Biochemist: The target is a bacterial single-stranded DNA-binding protein: MISSEYVVKKSNDKDLHLIIELGLPESDPTSETGDYRCKFSVLALDIDEYIYGVDAIQSYCMALKRFNFLVNDVISEGGKFYYPGFLDIEVDILATYF

The starting minibinder is: GVSAAVREALREVFRRFGLDPADFDPEDLERLAEVVEANRGSYARVQNELFELAERYPELARIASELIALVSALRRQ

Structure prediction before any mutation:
Amino acid sequence: MISSEYVVKKSNDKDLHLIIELGLPESDPTSETGDYRCKFSVLALDIDEYIYGVDAIQSYCMALKRFNFLVNDVISEGGKFYYPGFLDIEVDILATYF
Amino acid sequence: GVSAAVREALREVFRRFGLDPADFDPEDLERLAEVVEANRGSYARVQNELFELAERYPELARIASELIALVSALRRQ
């Protein structure tokens, strides 16, 4: 399990602590085609999903795409990302992670 | 073609997430429906198409989990 913590600030809302968790690729036991999956969880946003791929590497790449879409969604709603303890320095996740 | 069952289920997922089909290019929606119909047995292929469309319509990334549940339910029928 890989995880990172962020604080999201929106001008009219309380700060939101996000813990974003990515599971390591695993075989999907229900797949007849040998697919893999990664868990993608952000419990503060009620996100707890499996992200699928045709092999282990692709499932992890797709989970990273899911993370990218989450970040875009948060930004589109006016949210800004910060590392905990550094709430005066905005993190540009799209530019520095993707 | 695309079955009425797939079309109804996609309409229901859109309704649950507050998405209006009129906000989408009809050709993109038809392609998604065709991919779901053709790939009832492969969550990965359905999800790949959804994420490609999400580059144009970011709100589609939110429906991934429910669409996978839909595909699973259609396989059992």
């Amino acid at each position: 399990m890989i995880s990172s913590e962020y604080v999201v600030k929106k001008s009219n809302d309380k700060d939101l602590h996000l813990i974003i968790e990515l599971g390591l690729p695993e075989s999907d036991p229900t797949s007849e085609t040998g697919d893999y999956r990664c868990k993608f969880s952000v419990l503060a946003l009620d996100i707890d999903e499996y992200i699928y791929g045709v092999d282990a590497i692709q499932s992890y790449c797709m989970a990273l795409k899911r993370f990218n879409f989450l970040v875009n969604d948060v930004i589109s709603e006016g949210g800004k990302f910060y590392y905990p303890g550094f709430l005066d320095i905005e993190v540009d996740i799209l530019a520095t992670y993707f | 073609g695309v079955s009425a069952a797939v079309r109804e289920a996609l309409r229901e997922v859109f309704r649950r997430f507050g998405l209006d089909p009129a906000d989408f290019d009809p050709e993109d929606l038809e392609r998604l429906a065709e991919v779901v119909e053709a790939n009832r047995g492969s969550y990965a292929r359905v999800q790949n198409e959804l994420f490609e469309l999400a580059e144009r319509y970011p709100e589609l990334a939110r429906i991934a989990s429910e669409l996978i549940a839909l595909v699973s339910a259609l396989r059992r029928q």

Structural biologist: Every structure and binding outcome here comes from prediction, and none from measurement.

Biochemist: If we introduce Q47L/I68N, should we expect the binder to improve?

Structural biologist: No, expect a steep decline. The binder's Q47, in helix 3, rests against target I51 and hydrogen-bonds to the backbone of target Y52, while I68, in helix 4, leans on that tyrosine. Leucine's side chain cannot make the bond, and asparagine is less hydrophobic than isoleucine. Either could explain why the variant finds no reliable placement.

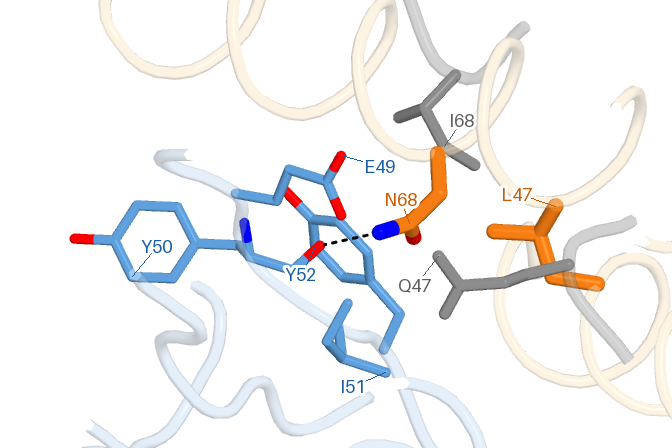
Q47L/I68N beside target I51 and Y52, with old side chains gray, new ones orange and target residues blue. Here and below, any dashes link polar atoms that lie close in one sampled model; the discussion ignores those that don't recur across predictions.

Biochemist: Does S42V/Y43V improve recognition of the target?

Structural biologist: No, predicted recognition is about the same. The binder's loop residue S42 only grazes target D35, and valine gives that up. In helix 3, V43 meets target Y52 as Y43 does, so an aromatic ring seems optional there.

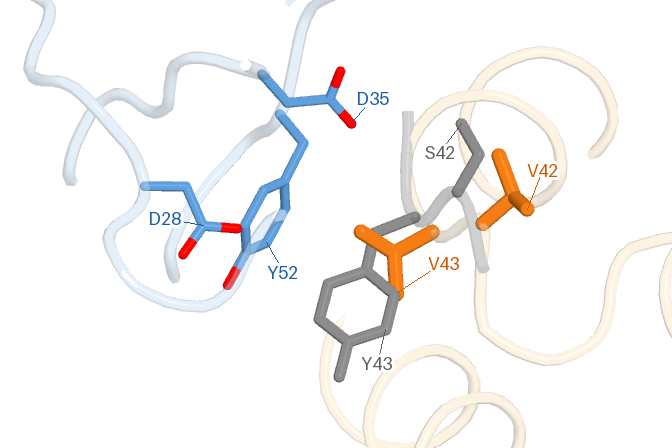
S42V/Y43V with target D28, D35 and Y52.

Biochemist: Is F51M/E55N likely to hurt the interaction?

Structural biologist: No, it probably stays much the same. The binder's F51, in helix 3, lies across M62, K65, R66 and F69 on a target helix. Methionine, long and hydrophobic, keeps these contacts except K65. Binder position 55 brushes target F69 with either side chain.

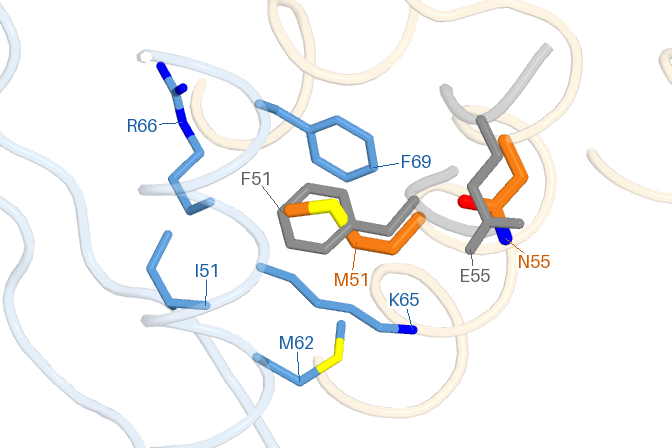
F51M/E55N facing target M62, K65, R66 and F69.

Biochemist: Should we expect a gain from L10V/A61V?

Structural biologist: No, expect no meaningful change. Binder position 10, in helix 1, stays off the target. In helix 4, V61 keeps alanine's contact with target F69 and also reaches R66. New hydrogen bonds appear between binder residues 41, 42 and 44 and the target's T33 and D35, without a net benefit.

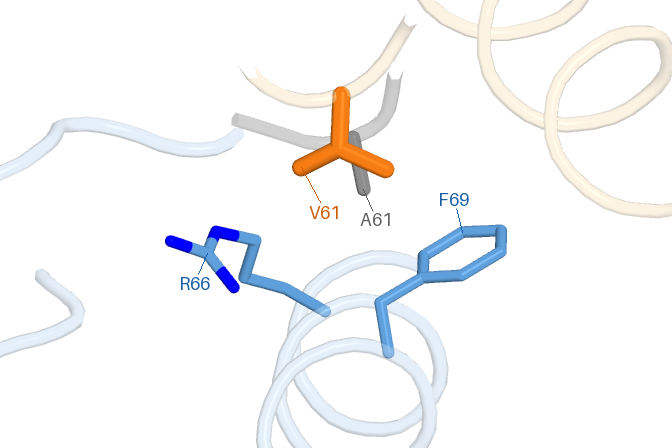
A61V next to target R66 and F69.

Biochemist: Does Q47L/S65P give better recognition?

Structural biologist: No, predicted recognition is far worse, and the docking is uncertain. The binder's S65, in helix 4, touches target E49 in the running best, and proline changes its backbone as well as its side chain. Still, Q47L is common to both steep declines, which points tentatively to the lost hydrogen bond with target Y52.

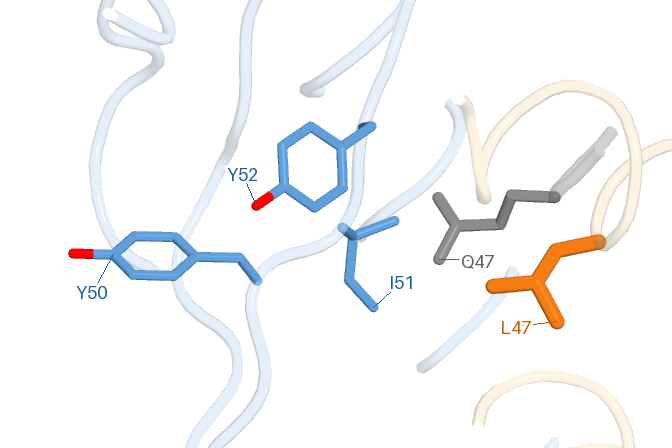
Q47L near target Y50, I51 and Y52.

Biochemist: Would F51W/R75S harm the interaction?

Structural biologist: Yes, it likely does, and no dependable complex emerges. Tryptophan may be too bulky for the space the binder's F51 fills between target M62 and F69. The binder's R75, late in helix 4, only skims target E32, though its swap could contribute.

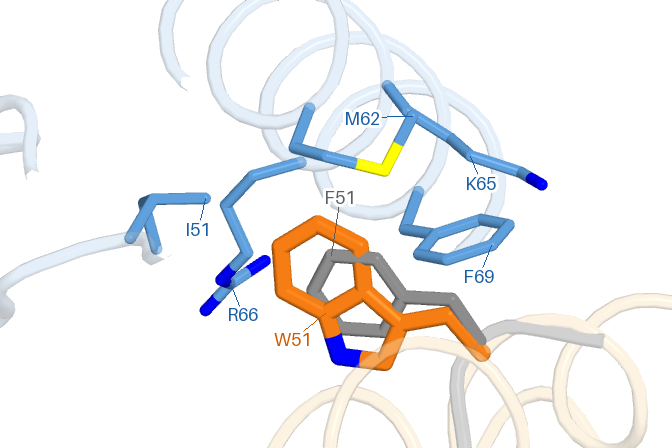
F51W with target I51, M62, K65, R66 and F69.

Biochemist: With A54Y/E55D, should the binder improve?

Structural biologist: No, expect a large decline, with the binding position unresolved. The binder's A54, in helix 3, sits against target F69, where a tyrosine ring may not fit. Aspartate also shortens binder residue 55, at the fringe of F69, and suits a helix less well.

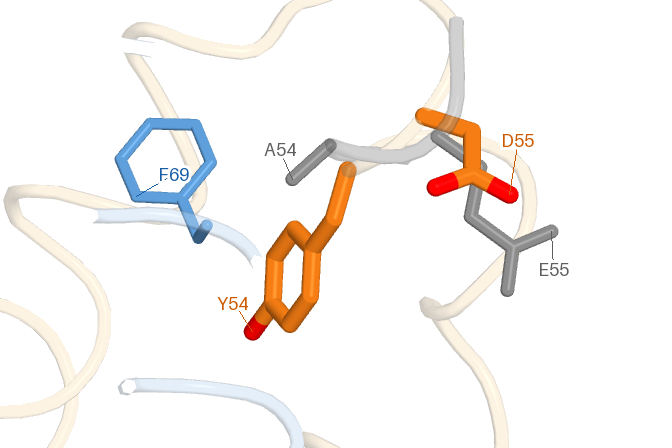
A54Y/E55D beside target F69.

Biochemist: Is recognition better with A54G/A61F?

Structural biologist: No, it is predicted to worsen. Both binder alanines touch target F69. Glycine removes a methyl group and can loosen a helix, while phenylalanine may crowd the target's ring. The variant's placement is too uncertain to say which matters.

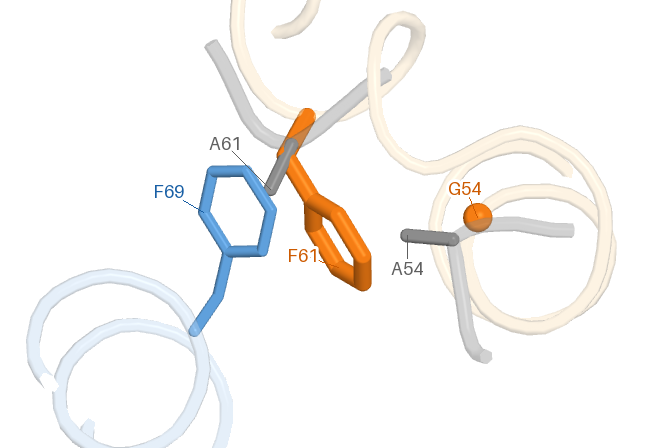
A54G/A61F around target F69.

Biochemist: Is F51L/E55T likely to weaken the interaction?

Structural biologist: Yes, it likely hurts badly, leaving no trustworthy arrangement. At binder position 51, leucine may lack the reach of phenylalanine or methionine across target M62, R66 and F69. Threonine at binder position 55, next to F69, is also a poor helix former.

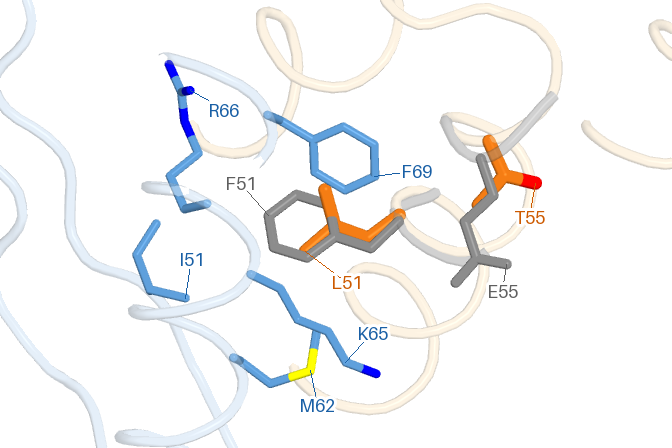
F51L/E55T opposite target M62, K65, R66 and F69.

Biochemist: If we make Q47N/A54R, should we expect improvement?

Structural biologist: No, expect a sharp drop, without a settled binding mode. Asparagine keeps the amide of binder Q47 but may be too short to reach the backbone of target Y52. Arginine puts a long, charged side chain where binder A54 meets target F69.

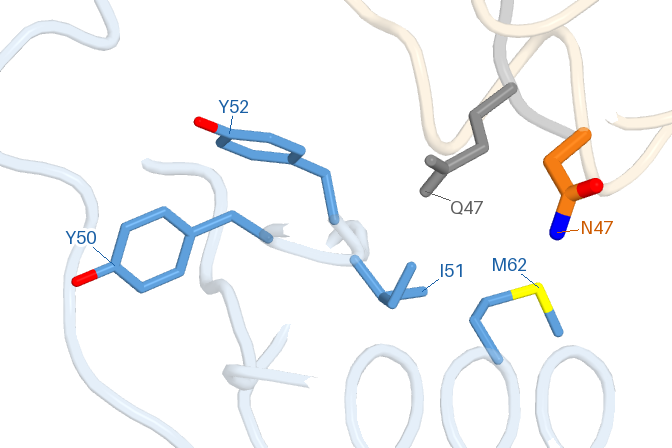
Q47N near target I51, Y52 and M62.

Biochemist: Does A44M/E55L improve recognition?

Structural biologist: No, modelled recognition falls a long way, and the binder cannot be placed with confidence. Its A44, in helix 3, nestles against target Y52, G53 and V54. Methionine adds bulk there, while leucine removes the binder's charge near target F69. This pair alone cannot assign the cause.

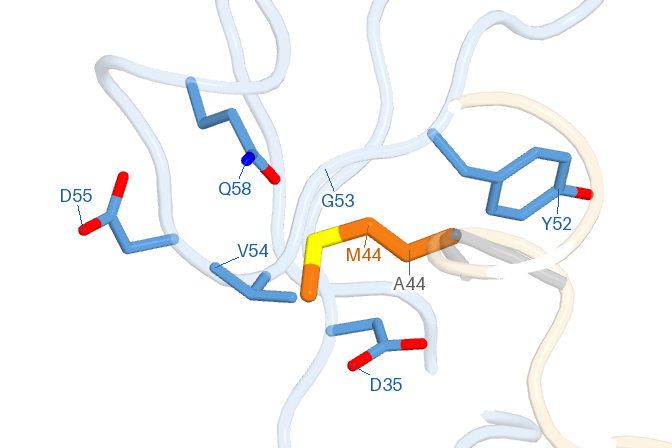
A44M, with the variant overlaid on the earlier design's pose, near target D35, Y52, G53 and V54.

Biochemist: Would Q47R/A61G hurt the interaction?

Structural biologist: Yes, it likely hurts severely, and the predicted complex is unreliable. Arginine can donate hydrogen bonds, but its length and charge may not suit binder Q47's place beside target I51 and Y52. Glycine also removes binder A61's methyl group from against target F69.

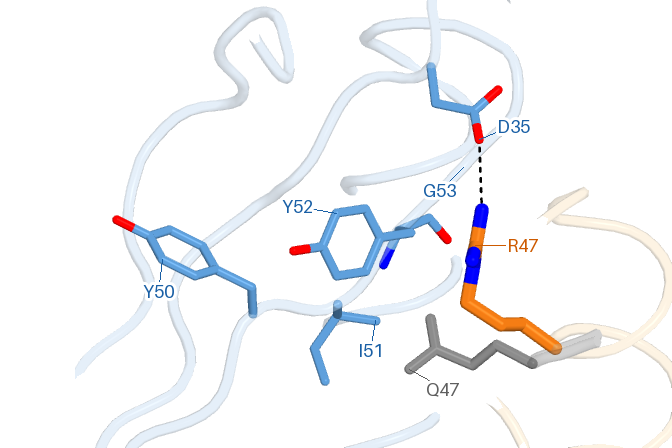
Q47R with target D35, I51, Y52 and G53.

Biochemist: Should we expect A44M/R75I to improve the binder?

Structural biologist: No, expect little change. The binder's M44 keeps target Y52, G53 and V54 and adds D35, while I75 loses arginine's faint touch on target E32. Methionine can evidently fit, which shifts suspicion for the A44M/E55L decline toward E55L, or that combination.

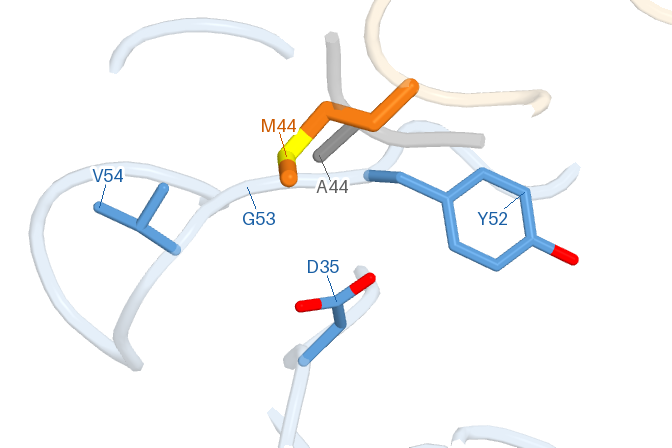
A44M against target D35, Y52, G53 and V54.

Biochemist: Does F17Q/S65P confer better recognition?

Structural biologist: Yes, predicted recognition improves greatly, and this becomes the running best. Binder position 17, in helix 1, has no lasting target contact before or after, and P65 meets target E49 as serine does. Elsewhere, binder N48 gains a hydrogen bond to target Q58, and binder P58 settles against target N72. The swaps' own contacts don't explain the gain; a subtle reshaping of the binder might, though neither swap can take sole credit. Q47L now looks the likelier liability in Q47L/S65P.

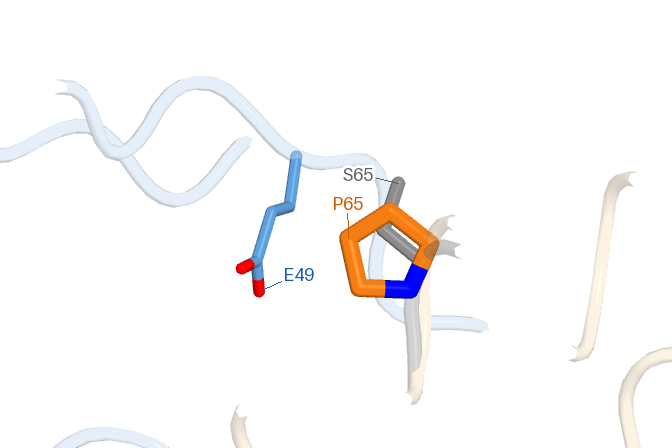
S65P beside target E49.

Biochemist: On top of F17Q/S65P, is P58L/A61L likely to do harm?

Structural biologist: Yes, it likely weakens binding. In the binder's helix 4, L58 keeps proline's contacts with target F69 and N72 and adds D73. L61 keeps target F69 but loses R66, and binder P65 leaves target E49. The larger side chains may displace the helix, despite new hydrogen bonds from binder S42 and A44 to target D35.

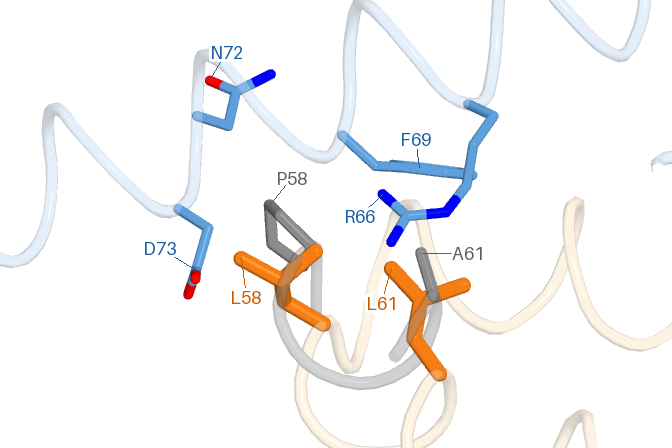
P58L/A61L facing target R66, F69, N72 and D73.

Biochemist: If we add R40P/A44V to the running best, should we expect improvement?

Structural biologist: Yes, a large improvement is expected, and both swaps are kept. The binder's V44 holds target Y52 and G53 and trades V54 for D35. Binder position 40 stays clear of the target, but proline may stiffen its loop. Binder R62 gains a salt bridge to target E77, while binder N48 loses its bond to target Q58. The swaps' separate effects are unknown.

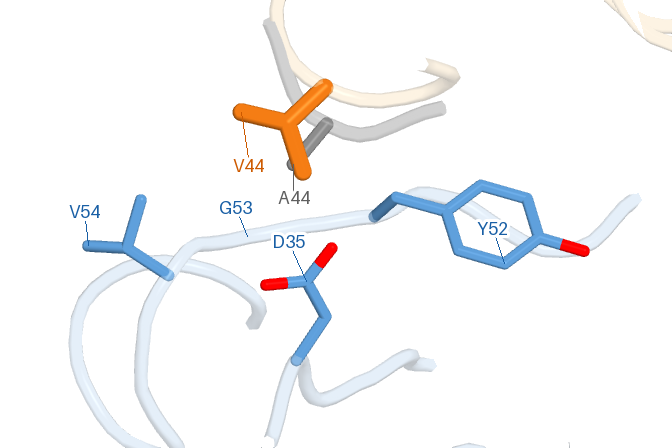
A44V with target D35, Y52, G53 and V54.

Biochemist: Which design is best overall?

Structural biologist: The one carrying F17Q/R40P/A44V/S65P, predicted to be far better than the start, with a confidently modelled interface: GVSAAVREALREVFRRQGLDPADFDPEDLERLAEVVEANPGSYVRVQNELFELAERYPELARIAPELIALVSALRRQ

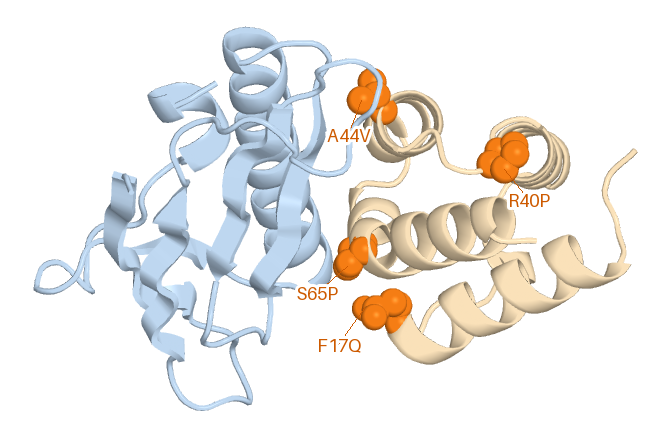
The whole final complex, with the target pale blue, the binder pale orange and side chains changed from the start as orange spheres.

Biochemist: What does this target want from a binder?

Structural biologist: The predictions favor covering both the strand around target Y52 and the helix around target F69. At the strand, they favor glutamine at binder position 47, bonded to the target backbone, with hydrophobic support from binder Y43, V44 and I68, and P65 against target E49. Position 43 tolerates valine, and 44 can take methionine.

At the helix, they favor phenylalanine at binder position 51, with methionine tolerated, and compact side chains at 54, 58 and 61 around target F69. Charges line the rim in the final model: binder E55 pairs with target K65, and binder R62 with target D73 and E77. Position 55 also accepts asparagine.

Since swaps come in pairs, the cautions are inferences. The predictions argue against replacing binder Q47 or A54, against tryptophan or leucine at 51, against aspartate, threonine or leucine at 55, and against glycine or bulky residues at 61. They favor keeping Q17 with P65 and P40 with V44, each pair combining an interface swap with one that makes no steady target contact.